# A nanobody at the helix and strand of a DUF3037 protein

The starting design was a nanobody (VHH) set against a bacterial DUF3037 domain-containing protein, with its CDR3 loop running alongside a target strand and its body resting on a neighboring helix. All structures and binding effects described here came from computation, not from measurement.

Target sequence: MTGLSPFSYALVRVVPRIERGECVNVGVLLFCKSRDFLALGVRIDDARLAAFSPGLDLGAVRAALAGWAGTCAGDGPAEGKSLGERFGWLTAPRSTIVQPGPTHLGLTGDPEAELARLVELLVG

Starting nanobody sequence: DVQLVESGGGLVQAGGSLRLSCAASGFTFGDYRMYWGRQAPGKGREWVSDINGDGSSTYYASSVKGRFTISRDNAKNTLYLQMNNLKPEDTALYYCVKQEFTGPLLNYVWGQGTQVTVSS

The two are predicted to dock like this:
């Protein structure tokens, strides 16, 4: 690609108790249609999560993130869906321990490098 | 290259037991959290259990807790799943799974699986 492409991203957040509205960023989901790119980048720090919420089920968090990664790859119910459909599905509002943040837009020449940069900048 | 080779599946009567093994190679086995996943006919993949690198922390799906035990032998680069009191609903292709990172990108490496069939 010789130019910049539009992309969308959302933070991926752990929300131990929805009624409290408190969250911790653990990753970034990035979608770039023109480059056929959809991927989940994470930074998981068990000590930080345990300090944030001592009763948090870290196994459940990992299972949820594995489900997100599977959706990006087209596993299970995501089979046959476009990358944009998968992104829309993952960024839809939900009442779960792992949730998307708001969708943001940007431009990039390299979506994989951009995802890595956003994880470094925004997650930890 | 990462390789995960499962074995120990088979046909067993309800109430019976099986022990699954996964031979791992191509990475420093003891540094990584490992998983057992399964896929029943016509269903999506589900997580069954996982264990951290030194074996000190385990997790089980509610459907198998109390019946299945995950363990590892880091000296032999081998992951195990002891399955007791098997039920027909445990029938599935069972996979050894390693969490994979390319930079921050989260992916998983799945083995080819070993079939477990529980007859009533």
């Amino acid at each position: 690609m010789t130019g910049l492409s539009p992309f969308s991203y959302a933070l991926v957040r752990v929300v131990p108790r929805i009624e409290r509205g408190e969250c911790v960023n653990v990753g970034v989901l990035l979608f770039c249609k023109s480059r056929d790119f959809l991927a989940l980048g994470v930074r998981i720090d068990d000590a930080r999560l345990a300090a944030f919420s001592p009763g948090l089920d870290l196994g459940a968090v990992r299972a949820a993130l594995a489900g997100w990664a599977g959706t990006c790859a087209g596993d299970g119910p995501a089979e046959g869906k476009s990358l944009g459909e998968r992104f829309g599905w993952l960024t839809a509002p939900r009442s779960t321990i792992v949730q998307p943040g708001p969708t943001h837009l940007g431009l990039t020449g390299d979506p994989e490098a951009e995802l890595a940069r956003l994880v470094e900048l925004l997650v930890g | 290259d990462v390789q995960l080779v499962e074995s120990g599946g088979g046909l067993v009567q309800a109430g019976g037991s099986l022990r699954l093994s996964c031979a791992a190679s191509g990475f420093t086995f003891g540094d990584y959290r490992m998983y057992w996943g399964r896929q029943a006919p016509g269903k999506g993949r589900e997580w069954v259990s996982d264990i951290n690198g030194d074996g000190s922390s385990t997790y089980y799906a509610s459907s198998v807790k109390g019946r299945f035990t995950i363990s590892r032998d880091n000296a032999k680069n081998t992951l195990y799943l002891q399955m007791n009191n098997l039920k027909p609903e445990d029938t599935a292709l069972y996979y050894c799974v390693k969490q994979e990172f390319t930079g921050p990108l989260l992916n998983y490496v799945w083995g080819q699986g070993t079939q477990v069939t529980v007859s009533s």

Residues are numbered sequentially along each chain, not by an antibody scheme. In CDR3, Pro104 and Leu106 formed backbone hydrogen bonds with target Val42 and Leu40, respectively, while Phe101 and Leu105 added side-chain packing. The binder's Trp47, Tyr59 and Tyr108 lay along the target helix between Gly59 and Ala69. Its Arg33 sat against target Arg62, and its Arg45 formed a salt bridge with target Asp75. Each round altered the best design so far, called the template.

## CDR1 and the CDR3 loop

Round 1 combined arginine 33 to glutamate, threonine 102 to tyrosine and leucine 106 to phenylalanine, a set predicted to be highly unfavorable for binding. In the template, Arg33 had leaned on target Arg62, Thr102 had grazed target Glu112, and Leu106 had nestled among target Val42, Leu65 and Ala69. The variant could not be placed reliably and was dropped. A larger ring at position 106 may have crowded its site, but no one change could be blamed.

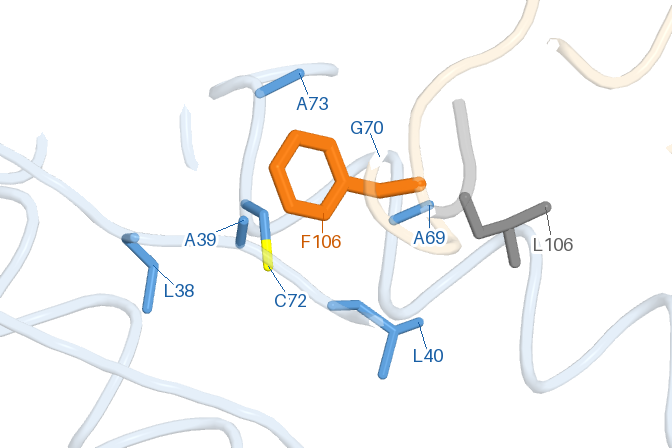
Leucine 106 to phenylalanine, overlaid on the earlier pose, with the old side chain in gray, the new one in orange and target residues including Leu40, Ala69 and Ala73 in blue. Throughout, dashed lines are the polar contacts of just the one model drawn; only those that persist from model to model count as bonds in the text.

In round 2, the variant with glutamine 99 to glutamate, proline 104 to valine and tyrosine 108 to phenylalanine was predicted to bind the target better. Gln99 had lacked a steady partner, whereas Glu99 formed a salt bridge with target Arg62. Val104, a residue type well suited to strands, kept the backbone bond to target Val42 and the packing against Ala116 and Val119, and added Gly41. Phe108 still covered target Ala66 but no longer Ala69 in this model. Binder Leu105 and Leu106 lost touch with target Ala39 and Val42, respectively. The round did not separate the three changes, and all entered the template.

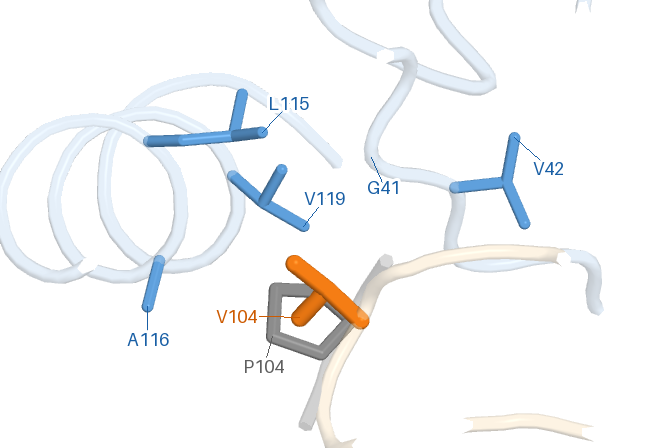
Proline 104 to valine, with target Gly41, Val42, Leu115, Ala116 and Val119.

## The surface around target Arg62 and its helix

Carrying asparagine 52 to serine in round 3, the binder formed a modelled interaction that roughly matched the template's. Neither side chain at this CDR2 position had a lasting contact with the target, so there was probably little to gain or lose. Asn52 stayed.

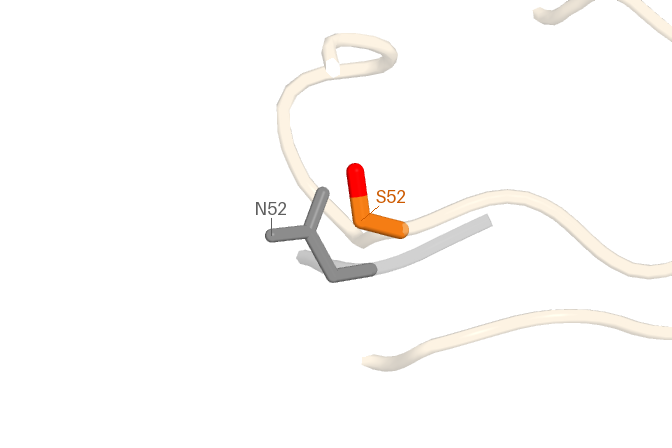
Asparagine 52 to serine, with no target residue near enough to be drawn.

Round 4 tested arginine 33 to glutamate alone, and in silico the affinity declined relative to the template. Arg33 had held a positive charge close to target Arg62. Glu33 kept the packing and replaced that repulsion with a salt bridge, so the contacts did not explain the decline. One possibility was that another carboxylate, with binder Glu99 already serving Arg62, cost more to strip of water than it returned. The change was set aside.

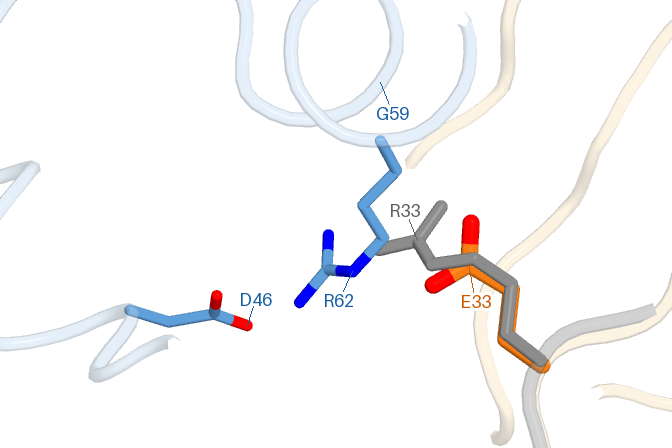
Arginine 33 to glutamate, with target Asp46, Gly59 and Arg62.

In round 5, glutamate 99 to threonine was computed to be strongly unfavorable for binding. Glu99 had paired with target Arg62, and with the short, neutral threonine no dependable binding arrangement emerged. This suggested that the carboxylate's charge and reach helped to anchor the binder, although it did not establish how much of the gain in round 2 was due to it. Glu99 was retained.

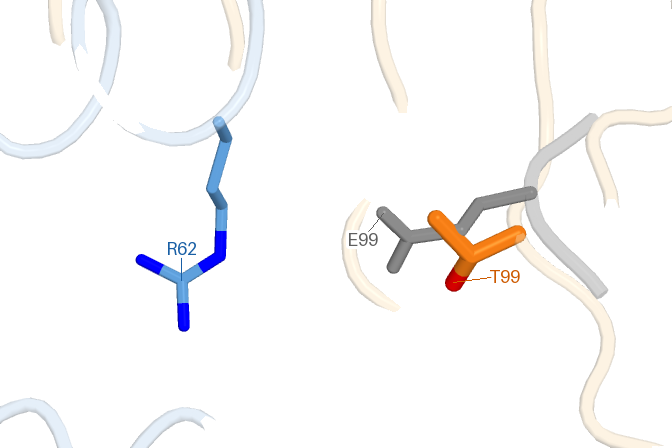
Glutamate 99 to threonine, with target Arg62.

The tyrosine 35 to aspartate variant of round 6 was predicted to bind far worse. Tyr35, in CDR1, had rested on target Ala66, and the variant found no convincing position on the target. An alanine methyl group offers a surface to an aromatic ring but nothing to compensate a buried charge, which may have accounted for the loss. The template kept Tyr35.

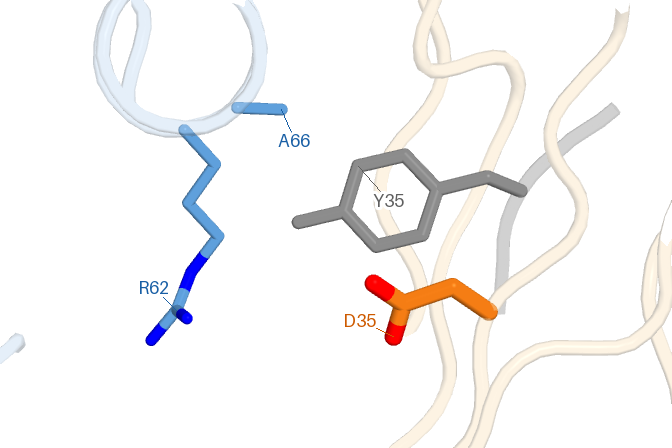
Tyrosine 35 to aspartate, with target Arg62 and Ala66.

With aspartate 50 to tryptophan in round 7, the binder's predicted interaction was weaker than the template's. Asp50, in CDR2, had only skimmed target Gly59 and Ala63, while Trp50 pressed against Gly59 and Arg62. The added packing thus brought no net benefit, perhaps because the bulky indole disturbed the seating of the helix or the polar surroundings of Arg62. Asp50 remained.

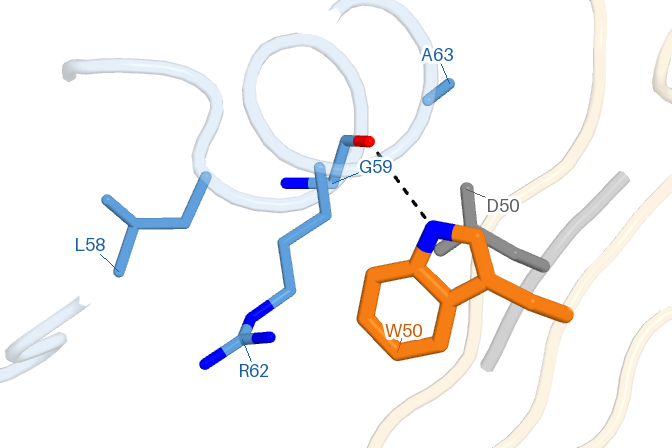
Aspartate 50 to tryptophan, with target Leu58, Gly59, Arg62 and Ala63.

In round 8, the computed affinity of the serine 57 to aspartate variant was on par with the template. The binder's serine had lightly brushed target Gly59. Its replacement hydrogen-bonded to the Gly59 backbone and lay against target Leu58, but also approached the target's own Asp57. Aspartate often suits the exposed backbone amides at the start of a helix, and here the nearby like charge may have cancelled that advantage. The change was not adopted.

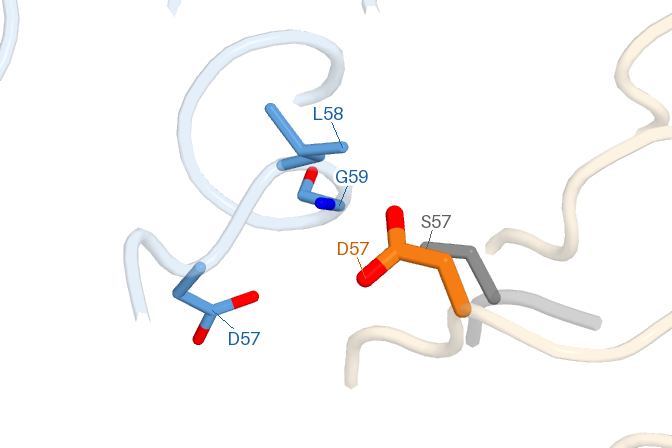
Binder serine 57 to aspartate, with target Asp57, Leu58 and Gly59.

Tyrosine 59 to leucine, in round 9, was predicted to be very unfavorable for binding. The template's Tyr59 had spread across target Gly59, Ala60 and Ala63, whereas the variant's placement was uncertain. Such small residues leave a flat patch on a helix, which a planar ring probably covered better than a branched side chain could. Tyr59 was kept.

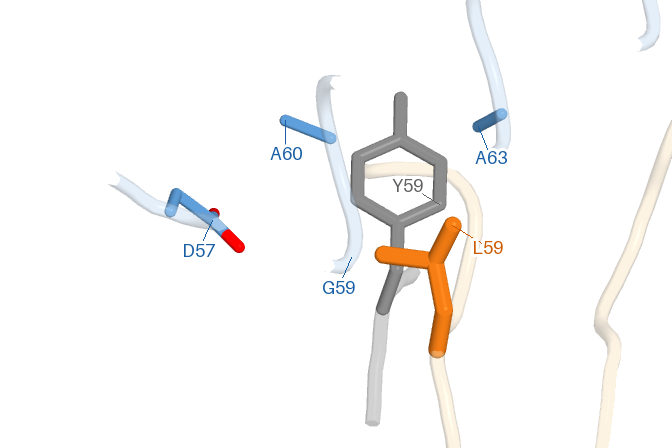
Tyrosine 59 to leucine, with target Asp57, Gly59, Ala60 and Ala63.

## CDR3 along the target strand

In round 10, the leucine 106 to glycine variant was expected to bind the target much worse. In this template Leu106 had sat against target Leu65 and Ala69, and without its side chain no reliable complex was obtained. Glycine presumably left a hydrophobic gap and made the loop more flexible beside the strand. Leu106 stayed in place.

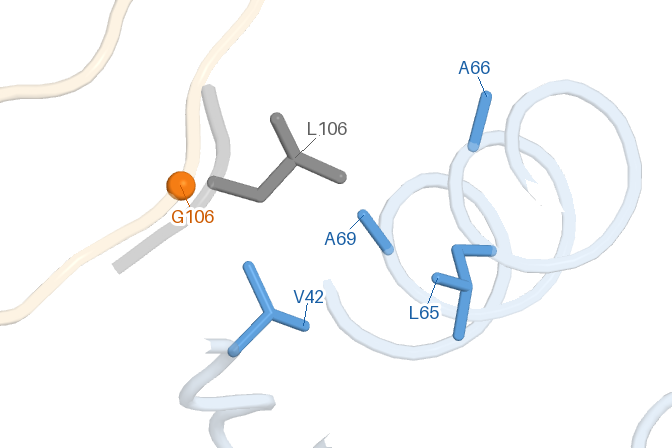
Leucine 106 to glycine, overlaid on the earlier pose, with target Val42, Leu65, Ala66 and Ala69.

Carrying leucine 105 to histidine in round 11, the binder made a predicted interaction about equal to the template's. Leu105 had leaned on target Glu112. His105 kept that contact, added a hydrogen bond to it and reached target Ala39. Nearby, binder Val104 gained target Leu115, while binder Leu106 lost target Leu65. The gains and losses appeared to balance, and the template was unchanged.

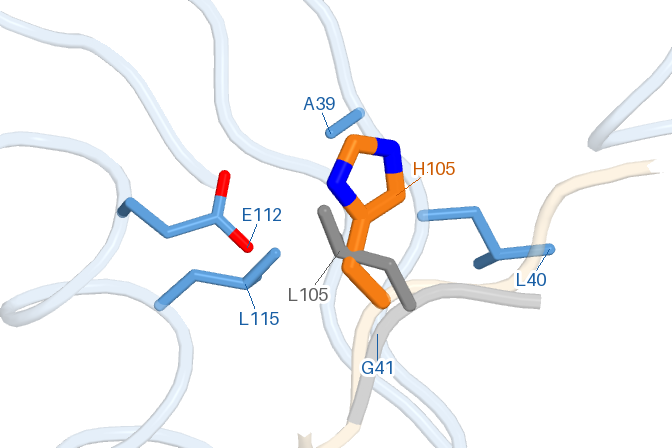
Leucine 105 to histidine, with target residues including Ala39, Glu112 and Leu115.

Round 12 introduced phenylalanine 101 to tyrosine, and in silico the affinity was about level with the template. Both rings lay on target Val42, suggesting that the hydroxyl added little. Elsewhere, binder Arg33 gained a salt bridge with target Asp46, and binder Leu106 slipped away from target Ala69. Phe101 was retained.

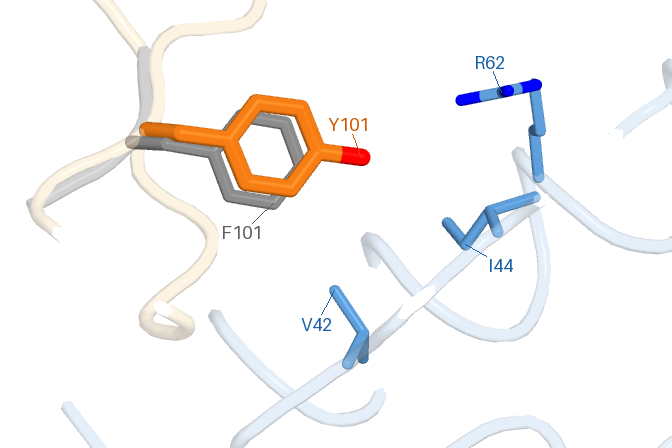
Phenylalanine 101 to tyrosine, with target Val42, Ile44 and Arg62.

In round 13, leucine 105 to isoleucine was modelled as favorable for binding. Where leucine had met only target Glu112, isoleucine also engaged Ala39 and Leu115, spanning the strand and the target's C-terminal helix as leucine had in the starting design. Its beta-branched shape favors an extended backbone and may have held this nonpolar packing more firmly than leucine or histidine could. Ile105 joined the template.

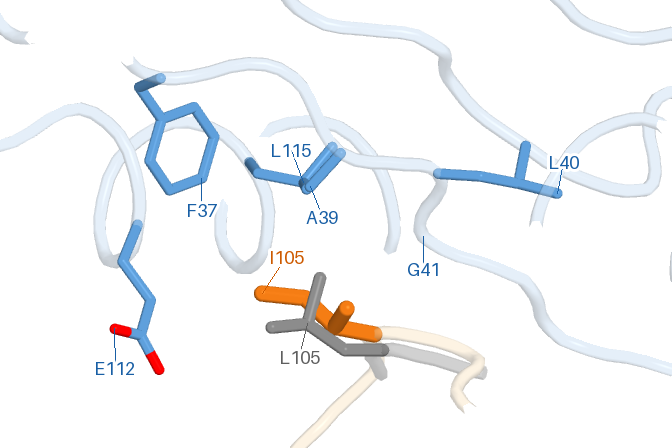
Leucine 105 to isoleucine, with target residues including Phe37, Ala39, Glu112 and Leu115.

## CDR1 beside target Asp46 and Arg62

The arginine 33 to tyrosine variant of round 14 was predicted to bind the target far better. Tyr33 preserved the packing against target Arg62 without the like charge, and it both touched and hydrogen-bonded to target Asp46. Binder Asp50 gained contact with target Gly59 and a hydrogen bond to the Ala63 backbone. The salt bridge from binder Glu99 to target Arg62, not steady in the preceding template, returned, while binder Phe108 gave up an intermittent contact with target Ala69. Relief of the repulsion plausibly let this whole face settle, and Tyr33 was carried forward.

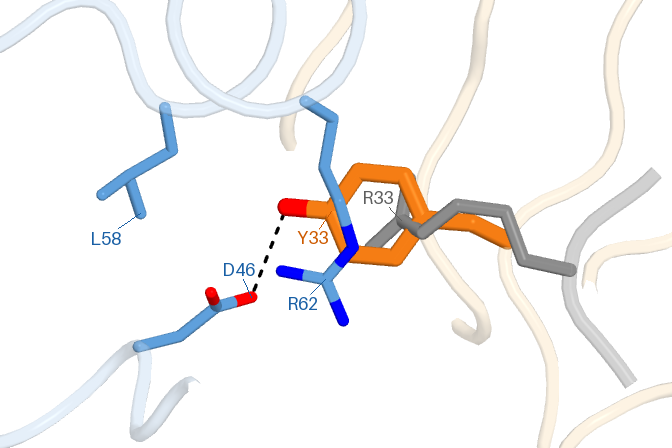
Arginine 33 to tyrosine, with target Asp46, Leu58 and Arg62.

With tyrosine 33 to proline in round 15, the binder's computed interaction approximately matched that of the template. Pro33 still lay against target Arg62 but no longer reached Asp46. Arg62 exchanged its salt bridge with binder Glu99 for one with binder Asp50 and gained a hydrogen bond to the backbone of binder Ser57. Since proline did about as well as tyrosine, and glutamate had done worse than arginine, uncharged packing at position 33 seemed to matter more than the bond to Asp46. The template kept Tyr33.

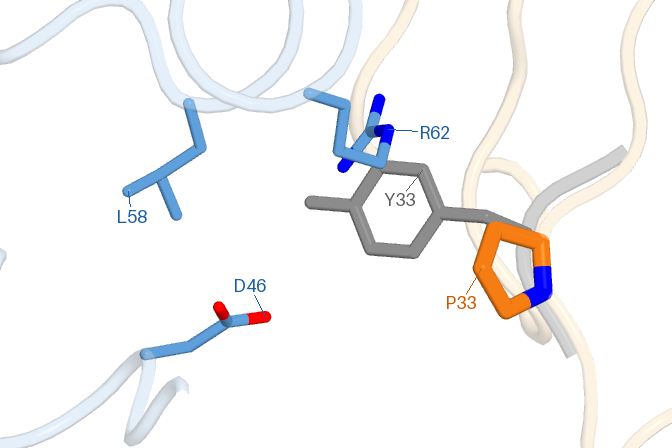
Tyrosine 33 to proline, with target Asp46, Leu58 and Arg62.

## The interface as a whole

The best design was that of round 14, which differed from the start by Tyr33, Glu99, Val104, Ile105 and Phe108. It was predicted to bind far better than the starting nanobody, with a confidently modelled interface.

Final nanobody sequence: DVQLVESGGGLVQAGGSLRLSCAASGFTFGDYYMYWGRQAPGKGREWVSDINGDGSSTYYASSVKGRFTISRDNAKNTLYLQMNNLKPEDTALYYCVKEEFTGVILNFVWGQGTQVTVSS

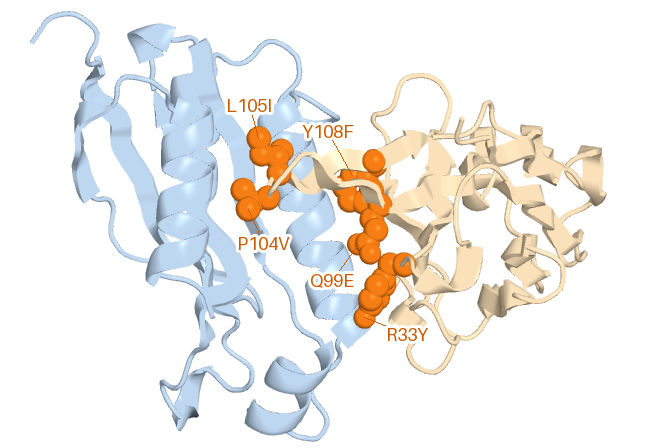
The final complex, with the target in pale blue, the binder in pale orange and the side chains that differ from the start as orange spheres.

Along the target strand, the predictions favored a CDR3 that paired its backbone with Leu40 and Val42 and presented nonpolar side chains. These were a ring at binder position 101, isoleucine at 105 and leucine at 106, together with Val104 and Phe108, whose individual contributions were never isolated. Over the small residues of the central helix, they favored tyrosines at binder positions 35 and 59. Around target Arg62, they favored an acidic partner at binder position 99 and an uncharged side chain at 33.

The changes to avoid, by the same predictions, were a charge of either sign at position 33, a bulky ring at 50, replacing either tyrosine with the smaller side chains tried, and shortening Glu99 or Leu106. Extra hydrogen bonds from positions 57 and 105 brought no clear predicted gain.